# Reshaping a nanobody against a dinitrogenase cofactor biosynthesis domain protein

The target was a dinitrogenase iron-molybdenum cofactor biosynthesis domain-containing protein from Campylobacterales, possibly a single domain of it.

Target sequence: MKIVTFNELDASFIDDKHTVEHFQSGCSGDAQVVIMDIDTIFDFEENKGTVCADKYISVAVIDDDGDYEAFKNFGIDAWVKAEDLKDLNSLLNLIEKRSLS

Starting nanobody: QVQLQESGGGLVQPGGSLRLSCAASGFTFSRSIMSWVRQAPGEGREWVSGIFSSGGNTDYADSVKGRFTIARDNVKNTLYLLMDSLKSDDTAVYYCAKSSLYLNGEIIPLPGSWGQGTQVTVSS

In silico complex, binder last:
């Protein structure tokens, strides 16, 4: 999948089969998955129209699961806890199977 | 190392009740999202219920809503499932799982984060 990250994320958490770019001016505009956190969610909101493909899944990296309702109200499709980023690929595999079928 | 041990399963008649327990160690239970998952013979694993770290937010599969109650004790590091009005369709091995993933309305258990399970059998 084509993945764009808005937050600082170690690319080693993501399987090599995916194409990963950090968001900068001039991103390609074909992201199938976008990843952000609470510090970068407004950067995503301002730029999603130019970064994202027509069908995409938004993923939040979260520290506090008490904010579940807030992430839902922003329309974020998925999340993973920051302490469990070693399992991010399990979430990406589910997204690829369920959202690209 | 995540360690989860389920208990409280057994044989019960339809309409009966059971309380399942899960003792947790090797991780910070009070900061973790926890789930109950079940597997009937010859079937895939089915998510049953989930509970957020504070215990304030809970969610249930439609098949168990109104009959099952998930609870947690963050002092004792223990997860519970109170099962009422049991049906033959509830017969399964029940697993406690650490969960940290979410996708489109579903709380997802982490791979390798389950206990050994406890058998619940509902039979007349």
């Amino acid at each position: 999948m084509k993945i764009v990250t808005f937050n600082e994320l170690d690319a080693s958490f993501i399987d090599d089969k995916h194409t990963v770019e950090h968001f900068q001016s001039g991103c390609s505009g074909d992201a199938q998955v976008v990843i952000m956190d609470i510090d970068t969610i407004f950067d995503f909101e301002e730029n999603k129209g130019t970064v994202c493909a027509d069908k995409y899944i938004s993923v939040a990296v979260i520290d506090d699961d008490g904010d579940y309702e807030a992430f839902k109200n922003f329309g974020i499709d998925a999340w993973v806890k920051a302490e469990d980023l070693k399992d991010l690929n399990s979430l990406l595999n589910l997204i690829e199977k369920r959202s690209l079928s | 190392q995540v360690q989860l041990q389920e208990s409280g399963g057994g044989l019960v008649q339809p309409g009966g009740s059971l309380r399942l327990s899960c003792a947790a160690s090797g991780f910070t239970f009070s900061r973790s999202i926890m789930s109950w998952v079940r597997q009937a013979p010859g079937e895939g694993r089915e998510w049953v219920s989930g509970i957020f770290s504070s215990g304030g937010n809970t969610d249930y599969a439609d098949s168990v809503k109104g009959r099952f109650t998930i609870a947690r004790d963050n002092v004792k590091n223990t997860l519970y499932l109170l099962m009422d009005s049991l049906k033959s369709d509830d017969t399964a091995v029940y697993y406690c799982a650490k969960s940290s993933l979410y996708l489109n309305g579903e709380i997802i258990p982490l791979p390798g984060s389950w206990g050994q399970g406890t058998q619940v059998t509902v039979s007349s």

The site centred on a target strand running from Ala78 to Lys81, which paired with the backbone of the nanobody's CDR3. On one side, target Asp65 and Tyr68 faced CDR2. On the other lay the target's acidic Asp84 and Asp87 and hydrophobic Leu91, Leu94 and Ile95.

Every structure and binding verdict here was computed, not measured. Each design was made from the incumbent, the best sequence so far. Substitutions are always in the nanobody, and numbering is sequential along each chain.

## Design 1

Ser53 to Tyr, Ser100 to Met and Tyr102 to Ile replaced side chains that hydrogen-bonded to target Asp65, Asp84 and Tyr68, respectively. Predicted binding was far weaker, and the nanobody could not be placed reliably. Lost hydrogen bonds or added bulk could have been responsible.

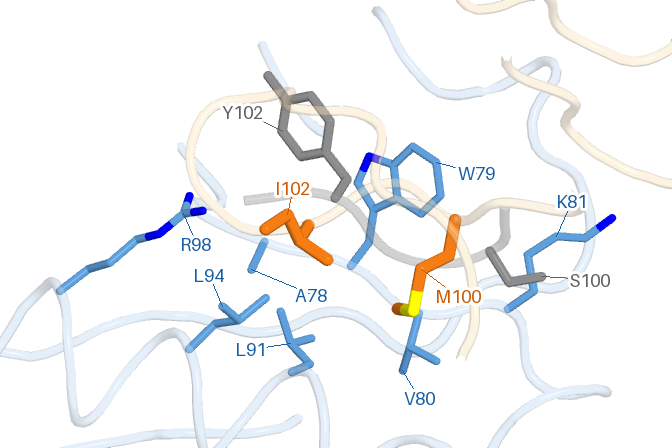
Tyr102 to Ile and Ser100 to Met, overlaid on the earlier pose near target Trp79 and Lys81, with old side chains gray, new ones orange and target residues blue. Throughout, dashed lines are the polar contacts of just the one model drawn; the text goes by what most predictions agree on, which may be fewer bonds.

## Design 2

Leu101 to Gly and Tyr102 to Gly removed neighbouring CDR3 side chains. The leucine had rested on target Val80 and Leu91, the tyrosine on target Tyr68, Ala78 and Trp79. The modelled interface improved, and this became the incumbent.

Gly101 only grazed the target, but Gly102 kept the backbone hydrogen bond to target Trp79. Nanobody Ser100 switched its side-chain hydrogen bond from target Asp84 to Asp87. The flexible glycines may have let the loop settle more comfortably along the strand.

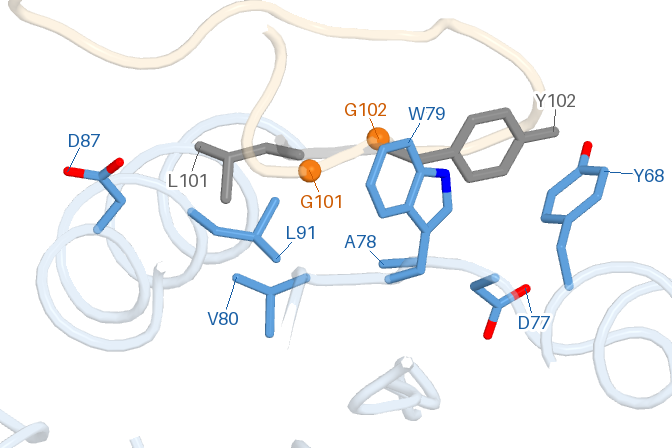
Leu101 to Gly and Tyr102 to Gly beside target Tyr68, Trp79, Val80 and Leu91.

## Design 3

Ser100 to Val removed the hydroxyl bonded to target Asp87, while Gly102 to Tyr restored the ring beside target Trp79. Predicted binding fell sharply, with no dependable pose. Tyrosine had fitted in the starting loop, so the valine or the combination may have been the obstacle.

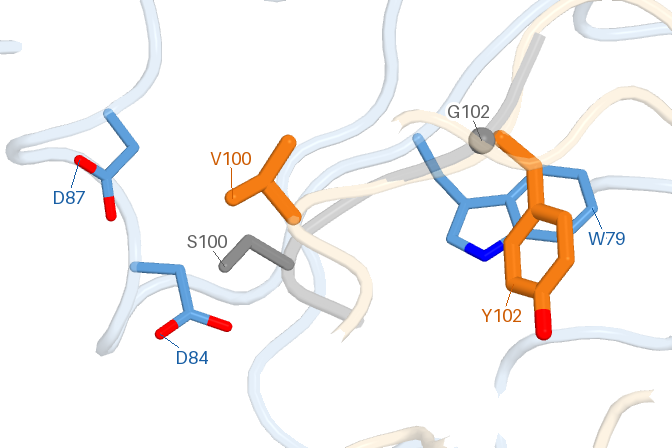
Ser100 to Val and Gly102 to Tyr near target Trp79, Asp84 and Asp87.

## Design 4

Ser100 to His, Gly102 to Arg and Asn104 to Lys changed the residues whose backbones paired with target Lys81, Trp79 and Asp77. The modelled interface deteriorated badly, leaving no trustworthy arrangement. Although the surroundings were acidic, the larger, more basic side chains may have disturbed that pairing.

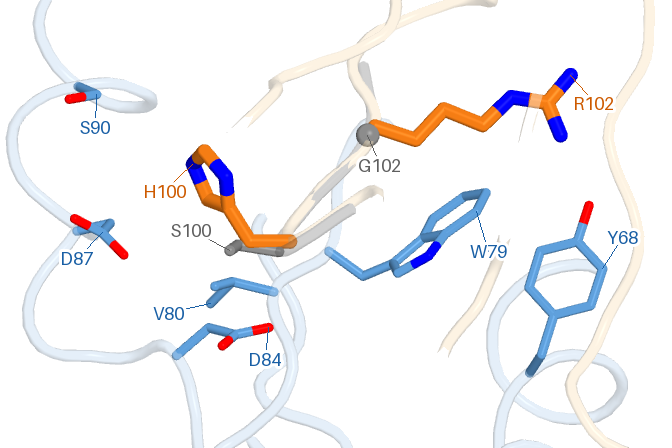
Ser100 to His and Gly102 to Arg among target Tyr68, Trp79, Asp84 and Asp87.

## Design 5

This design combined Asn57 to Pro, Asn104 to Arg and Ile107 to Tyr. Asn57 had brushed target Asp65 and Glu69, Asn104 had paired with target Asp77, and Ile107 had leaned on target Trp79. Predicted binding was stronger, so all three were carried forward.

Pro57 lay against target Tyr68 and Glu69, while the other two kept their predecessors' contacts. Nanobody Asp59 gained a hydrogen bond to target Tyr68 and a salt bridge to target Lys72. Nanobody Arg31 paired with target Glu83, though nanobody Lys98 lost its bridge to target Asp84. Proline may have steadied CDR2, but its contribution was not isolated.

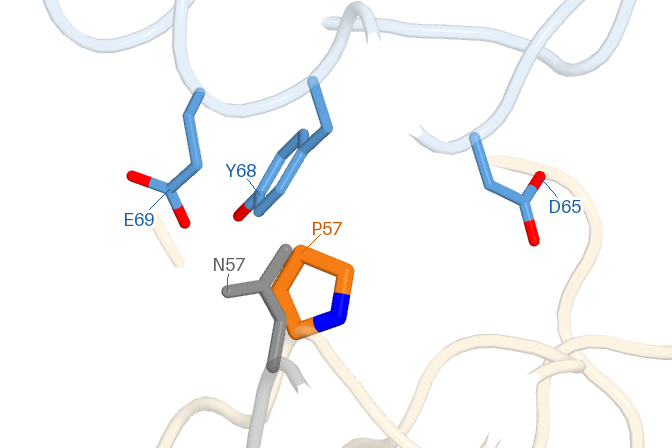
Asn57 to Pro facing target Asp65, Tyr68 and Glu69.

## Design 6

Arg31 to Asn removed the charge paired with target Glu83, while Ser100 to His and Gly102 to Phe put rings beside target Asp87 and Trp79. Much weaker predicted binding followed. Without a credible pose, the lost salt bridge could not be separated from possible crowding in CDR3.

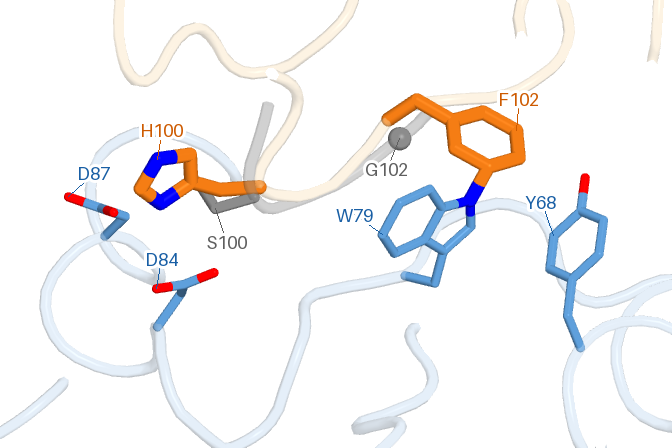
Ser100 to His and Gly102 to Phe near target Tyr68, Trp79 and Asp87.

## Design 7

Gly102 to Ala added a methyl group where the backbone met target Trp79, and Ile108 to Arg replaced a contact with target Leu94. The model deteriorated severely and gave no reliable placement. A charge on the hydrophobic patch, lost glycine flexibility, or both could explain it.

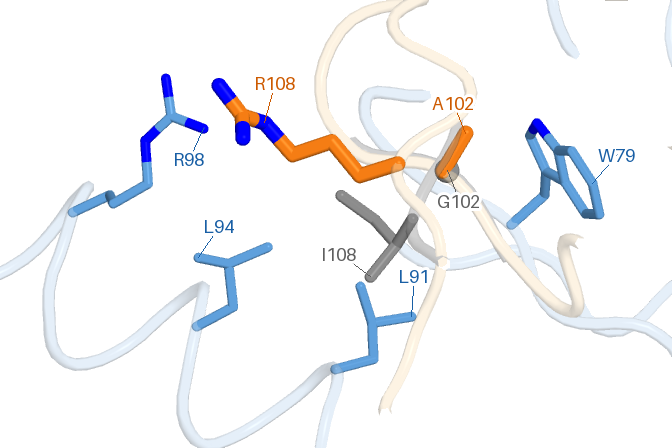
Gly102 to Ala and Ile108 to Arg with target Trp79, Leu94 and Arg98.

## Design 8

Pro57 to Tyr and Asp59 to Pro altered CDR2, where the proline touched target Tyr68 and Glu69 and the aspartate bonded to target Tyr68 and Lys72. Binding was predicted to be far weaker.

Tyr57 retained only target Tyr68, and Pro59 made no consistent contact. Proline cannot replace a carboxylate's polar bonds, which probably contributed.

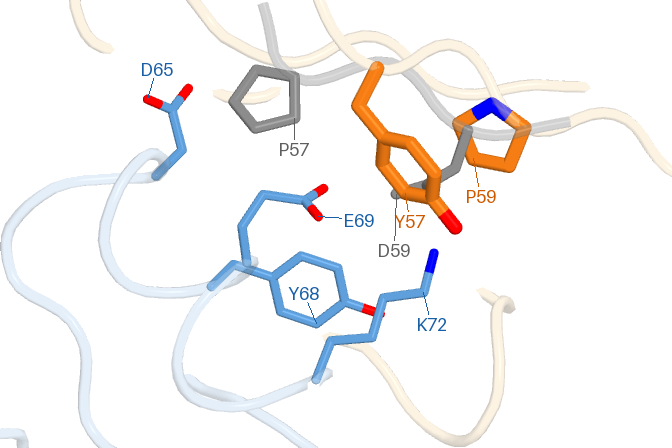
Pro57 to Tyr and Asp59 to Pro opposite target Tyr68, Glu69 and Lys72.

## Design 9

Gly102 to Leu and Ile108 to Phe enlarged the residues meeting target Trp79 and Leu94. Predicted binding dropped steeply, and the pose became uncertain. Both replacements were hydrophobic, suggesting that shape or loop flexibility mattered more than extra nonpolar surface.

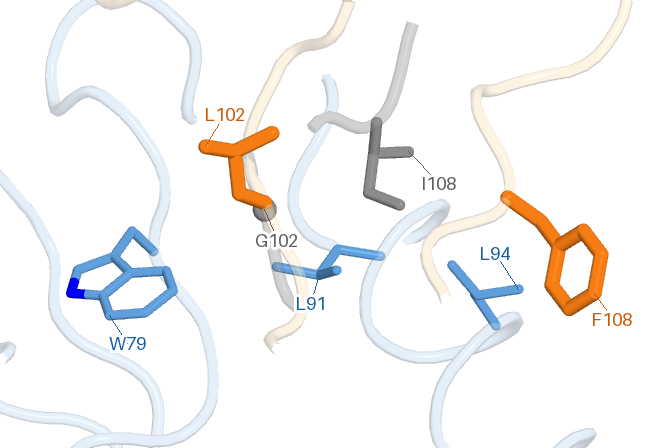
Gly102 to Leu and Ile108 to Phe beside target Trp79, Leu91 and Leu94.

## Design 10

Ile33 to Val trimmed a CDR1 residue resting on target Trp79 and Lys81. Ser100 to Phe replaced a serine that touched target Asp84 and hydrogen-bonded to target Asp87. Stronger predicted binding made this the incumbent.

Val33 held the same contacts. Phe100 gave up the hydroxyl's bond but kept the backbone bond to target Lys81, still touched both aspartates and reached target Ser90 and Leu91. That wider packing is the likelier explanation, although neither substitution was tested alone.

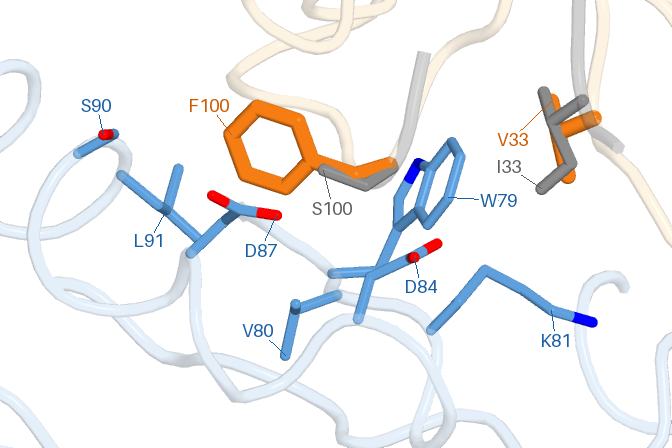
Ser100 to Phe and Ile33 to Val with target Trp79, Lys81, Ser90 and Leu91.

## Design 11

Phe52 to His changed a ring nestled among target Ile62, Asp65, Tyr68 and Trp79, and Gly102 to Tyr changed that tryptophan's backbone partner. The modelled interface deteriorated greatly.

His52 no longer reached target Ile62. Tyr102 added packing along the strand, and nanobody Arg104 and Glu106 gained salt bridges to target Asp77 and Arg98. These gains apparently could not offset a more polar ring at 52, the loss of glycine, or both.

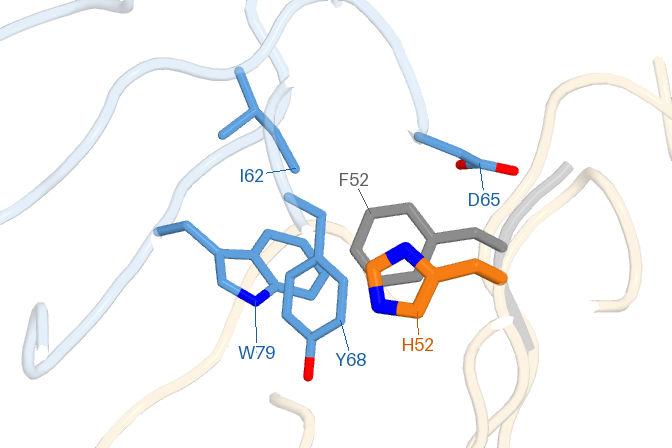
Phe52 to His among target Ile62, Asp65, Tyr68 and Trp79.

## Design 12

Gly101 to Ile added a branched side chain where the loop skimmed target Trp79 and Val80, and Tyr107 to Leu removed a ring lying on that tryptophan. Predicted binding was much weaker, with no convincing pose. Position 101 had originally accommodated leucine, so size alone seems an incomplete explanation.

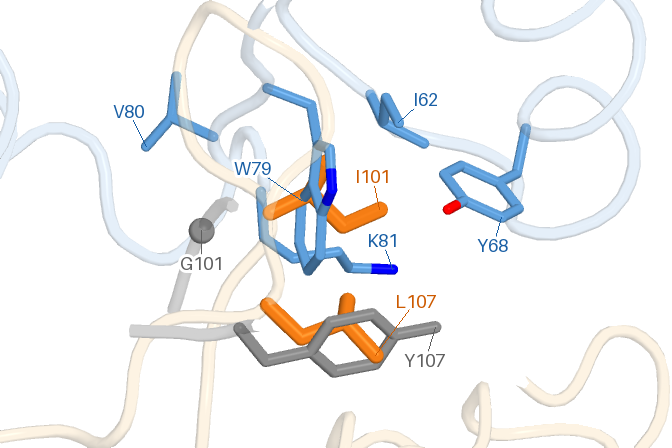
Gly101 to Ile and Tyr107 to Leu, overlaid on the earlier pose near target Trp79 and Val80.

## Design 13

Leu103 to Tyr and Ile108 to Tyr replaced aliphatic residues that both touched target Leu94, with Leu103 also meeting target Ile95. Predicted binding weakened greatly.

Tyr103 kept those partners and added target Ile57, Asp77, Ala78 and Arg98, while Tyr108 hydrogen-bonded to that arginine. The contacts did not explain the loss, though the patch may prefer compact nonpolar side chains.

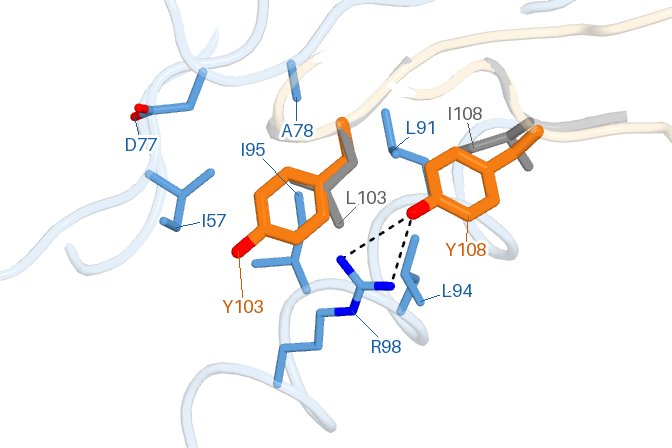
Leu103 to Tyr and Ile108 to Tyr against target Leu94, Ile95 and Arg98.

## Design 14

Val33 to Met lengthened the residue on target Trp79 and Lys81, and Phe100 to Lys replaced the ring spanning target Asp84, Asp87, Ser90 and Leu91. The result was a far poorer modelled interface.

Met33 kept its partners. Lys100 touched target Asp87 and hydrogen-bonded to target Ser90, but formed no salt bridge and lost both target Leu91 and the backbone bond to target Lys81. Nanobody Asp59 also lost its contacts, suggesting that the disturbance extended to CDR2.

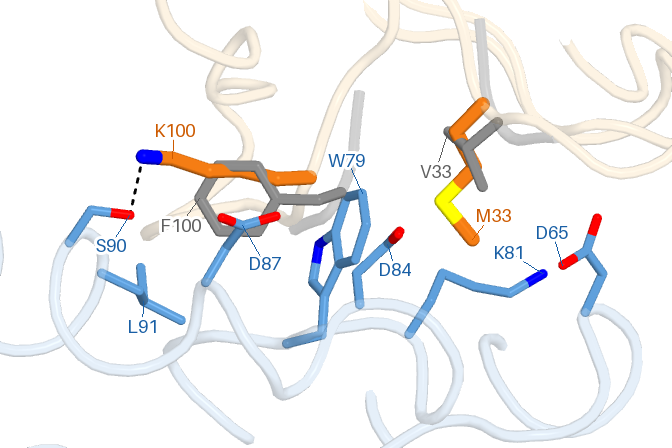
Phe100 to Lys and Val33 to Met near target Trp79, Lys81, Asp87 and Ser90.

## Design 15

Ser54 to Gly, Gly101 to Lys and Ile108 to Val came together. Ser54 had lightly touched target Asp65, Gly101 had skimmed target Trp79 and Val80, and Ile108 had rested on target Leu94. Predicted binding was far weaker, and no reliable complex emerged. Lysine in nonpolar surroundings is one plausible cause.

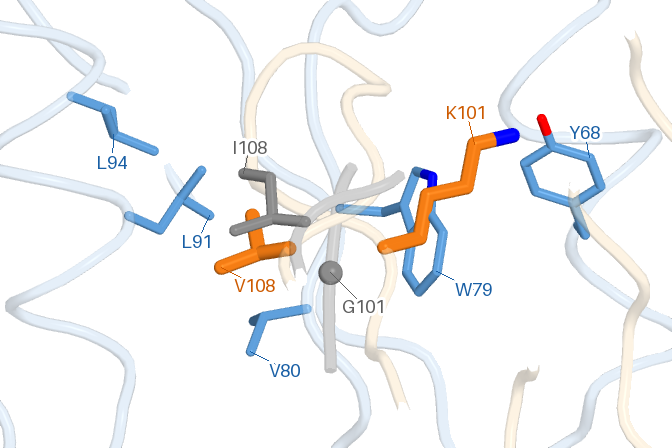
Ile108 to Val and Gly101 to Lys, overlaid on the earlier pose near target Val80, Leu91 and Leu94.

## Design 16

Phe100 to Ile and Gly102 to Tyr changed the backbone partners of target Lys81 and Trp79. The modelled interface deteriorated, though not drastically.

Both backbone bonds survived, and Tyr102 lay against target Tyr68 and Trp79. However, Ile100 fell short of target Ser90 and Leu91, and target Tyr68 lost its packing with nanobody Pro57 and its hydrogen bond to nanobody Asp59. The new ring may have competed with CDR2 for that residue.

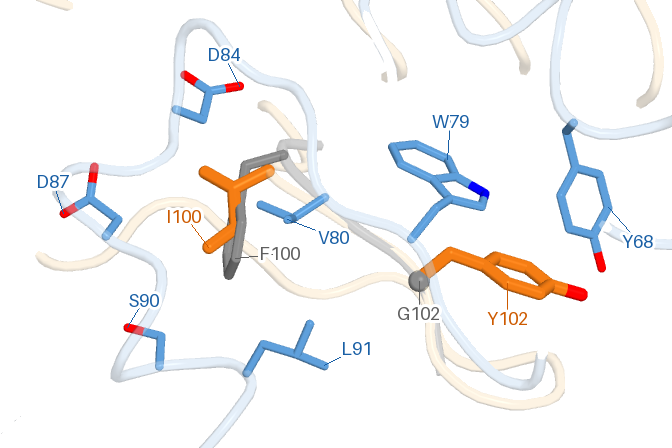
Phe100 to Ile and Gly102 to Tyr with target Tyr68, Trp79, Ser90 and Leu91.

## Design 17

Gly102 to Val and Ile108 to Tyr altered the contacts with target Trp79 and Leu94. Predicted binding declined sharply.

Val102 packed against the tryptophan, and Tyr108 added a hydrogen bond to target Arg98. Meanwhile nanobody Val33 lost target Trp79, and nanobody Phe100 lost its backbone bond to target Lys81. The added bulk may have pried part of CDR3 off the strand.

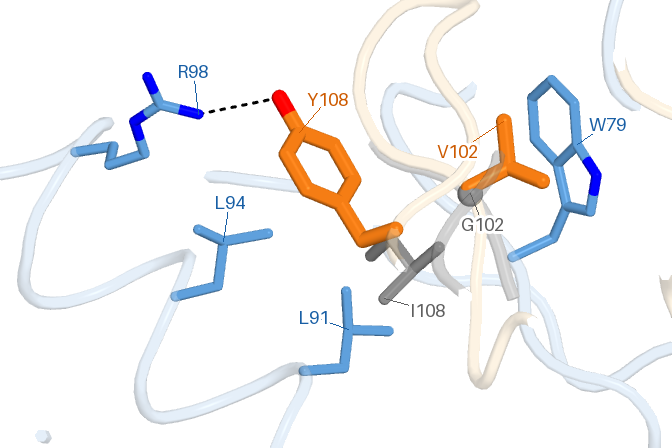
Gly102 to Val and Ile108 to Tyr beside target Trp79, Leu94 and Arg98.

## Design 18

Ser53 to Thr changed a residue bonded to target Asp65 through both backbone and side chain, and Pro57 to Ile changed one resting on target Tyr68. Predicted binding was essentially unchanged, so the incumbent stayed.

Thr53 kept only the side-chain bond, while Ile57 touched target Asp65, Tyr68 and Glu69. Small gains and losses may have cancelled.

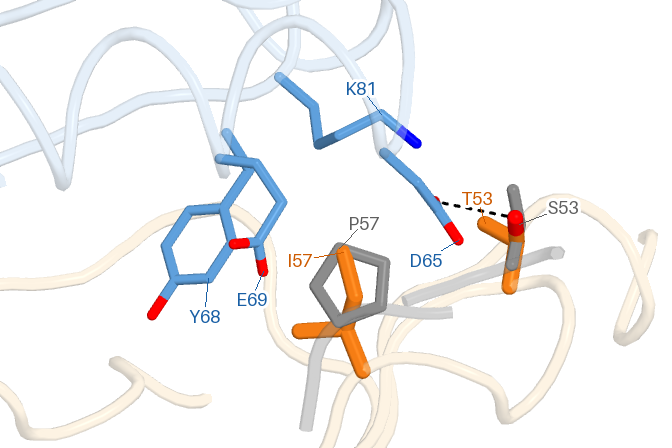
Pro57 to Ile and Ser53 to Thr facing target Asp65, Tyr68 and Glu69.

## What the predictions favored

Design 10 was the best overall, with a confidently modelled interface and far stronger predicted binding than the start. It carried Ile33 to Val, Asn57 to Pro, Ser100 to Phe, Leu101 to Gly, Tyr102 to Gly, Asn104 to Arg and Ile107 to Tyr.

Final nanobody: QVQLQESGGGLVQPGGSLRLSCAASGFTFSRSVMSWVRQAPGEGREWVSGIFSSGGPTDYADSVKGRFTIARDNVKNTLYLLMDSLKSDDTAVYYCAKSFGGLRGEYIPLPGSWGQGTQVTVSS

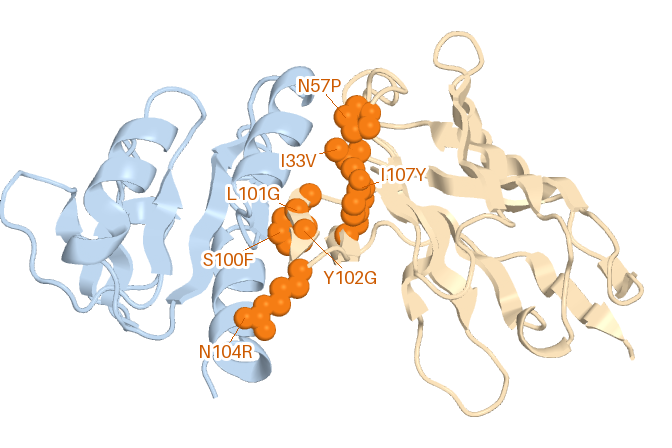
The whole final complex, with the target pale blue, the nanobody pale orange and side chains that differ from the start as orange spheres.

The predictions favored a CDR3 whose backbone at 100, 102 and 104 paired with target Lys81, Trp79 and Asp77. That worked best with phenylalanine at 100 reaching target Leu91, glycines at 101 and 102, and aliphatic residues at 103 and 108 against target Leu94. Nanobody Val33, Phe52 and Tyr107 supplied nonpolar packing around target Trp79. In CDR2, the models favored a small hydroxyl residue at 53 for target Asp65, a compact nonpolar one at 57 for target Tyr68, and aspartate at 59 for target Tyr68 and Lys72.

Because substitutions always came in groups, these preferences are inferences. The predictions argued against restoring side chains at 101 or 102, placing positive charge at 100, 101 or 108, putting aromatic rings at 103 or 108, and giving up nanobody Phe52 or Asp59.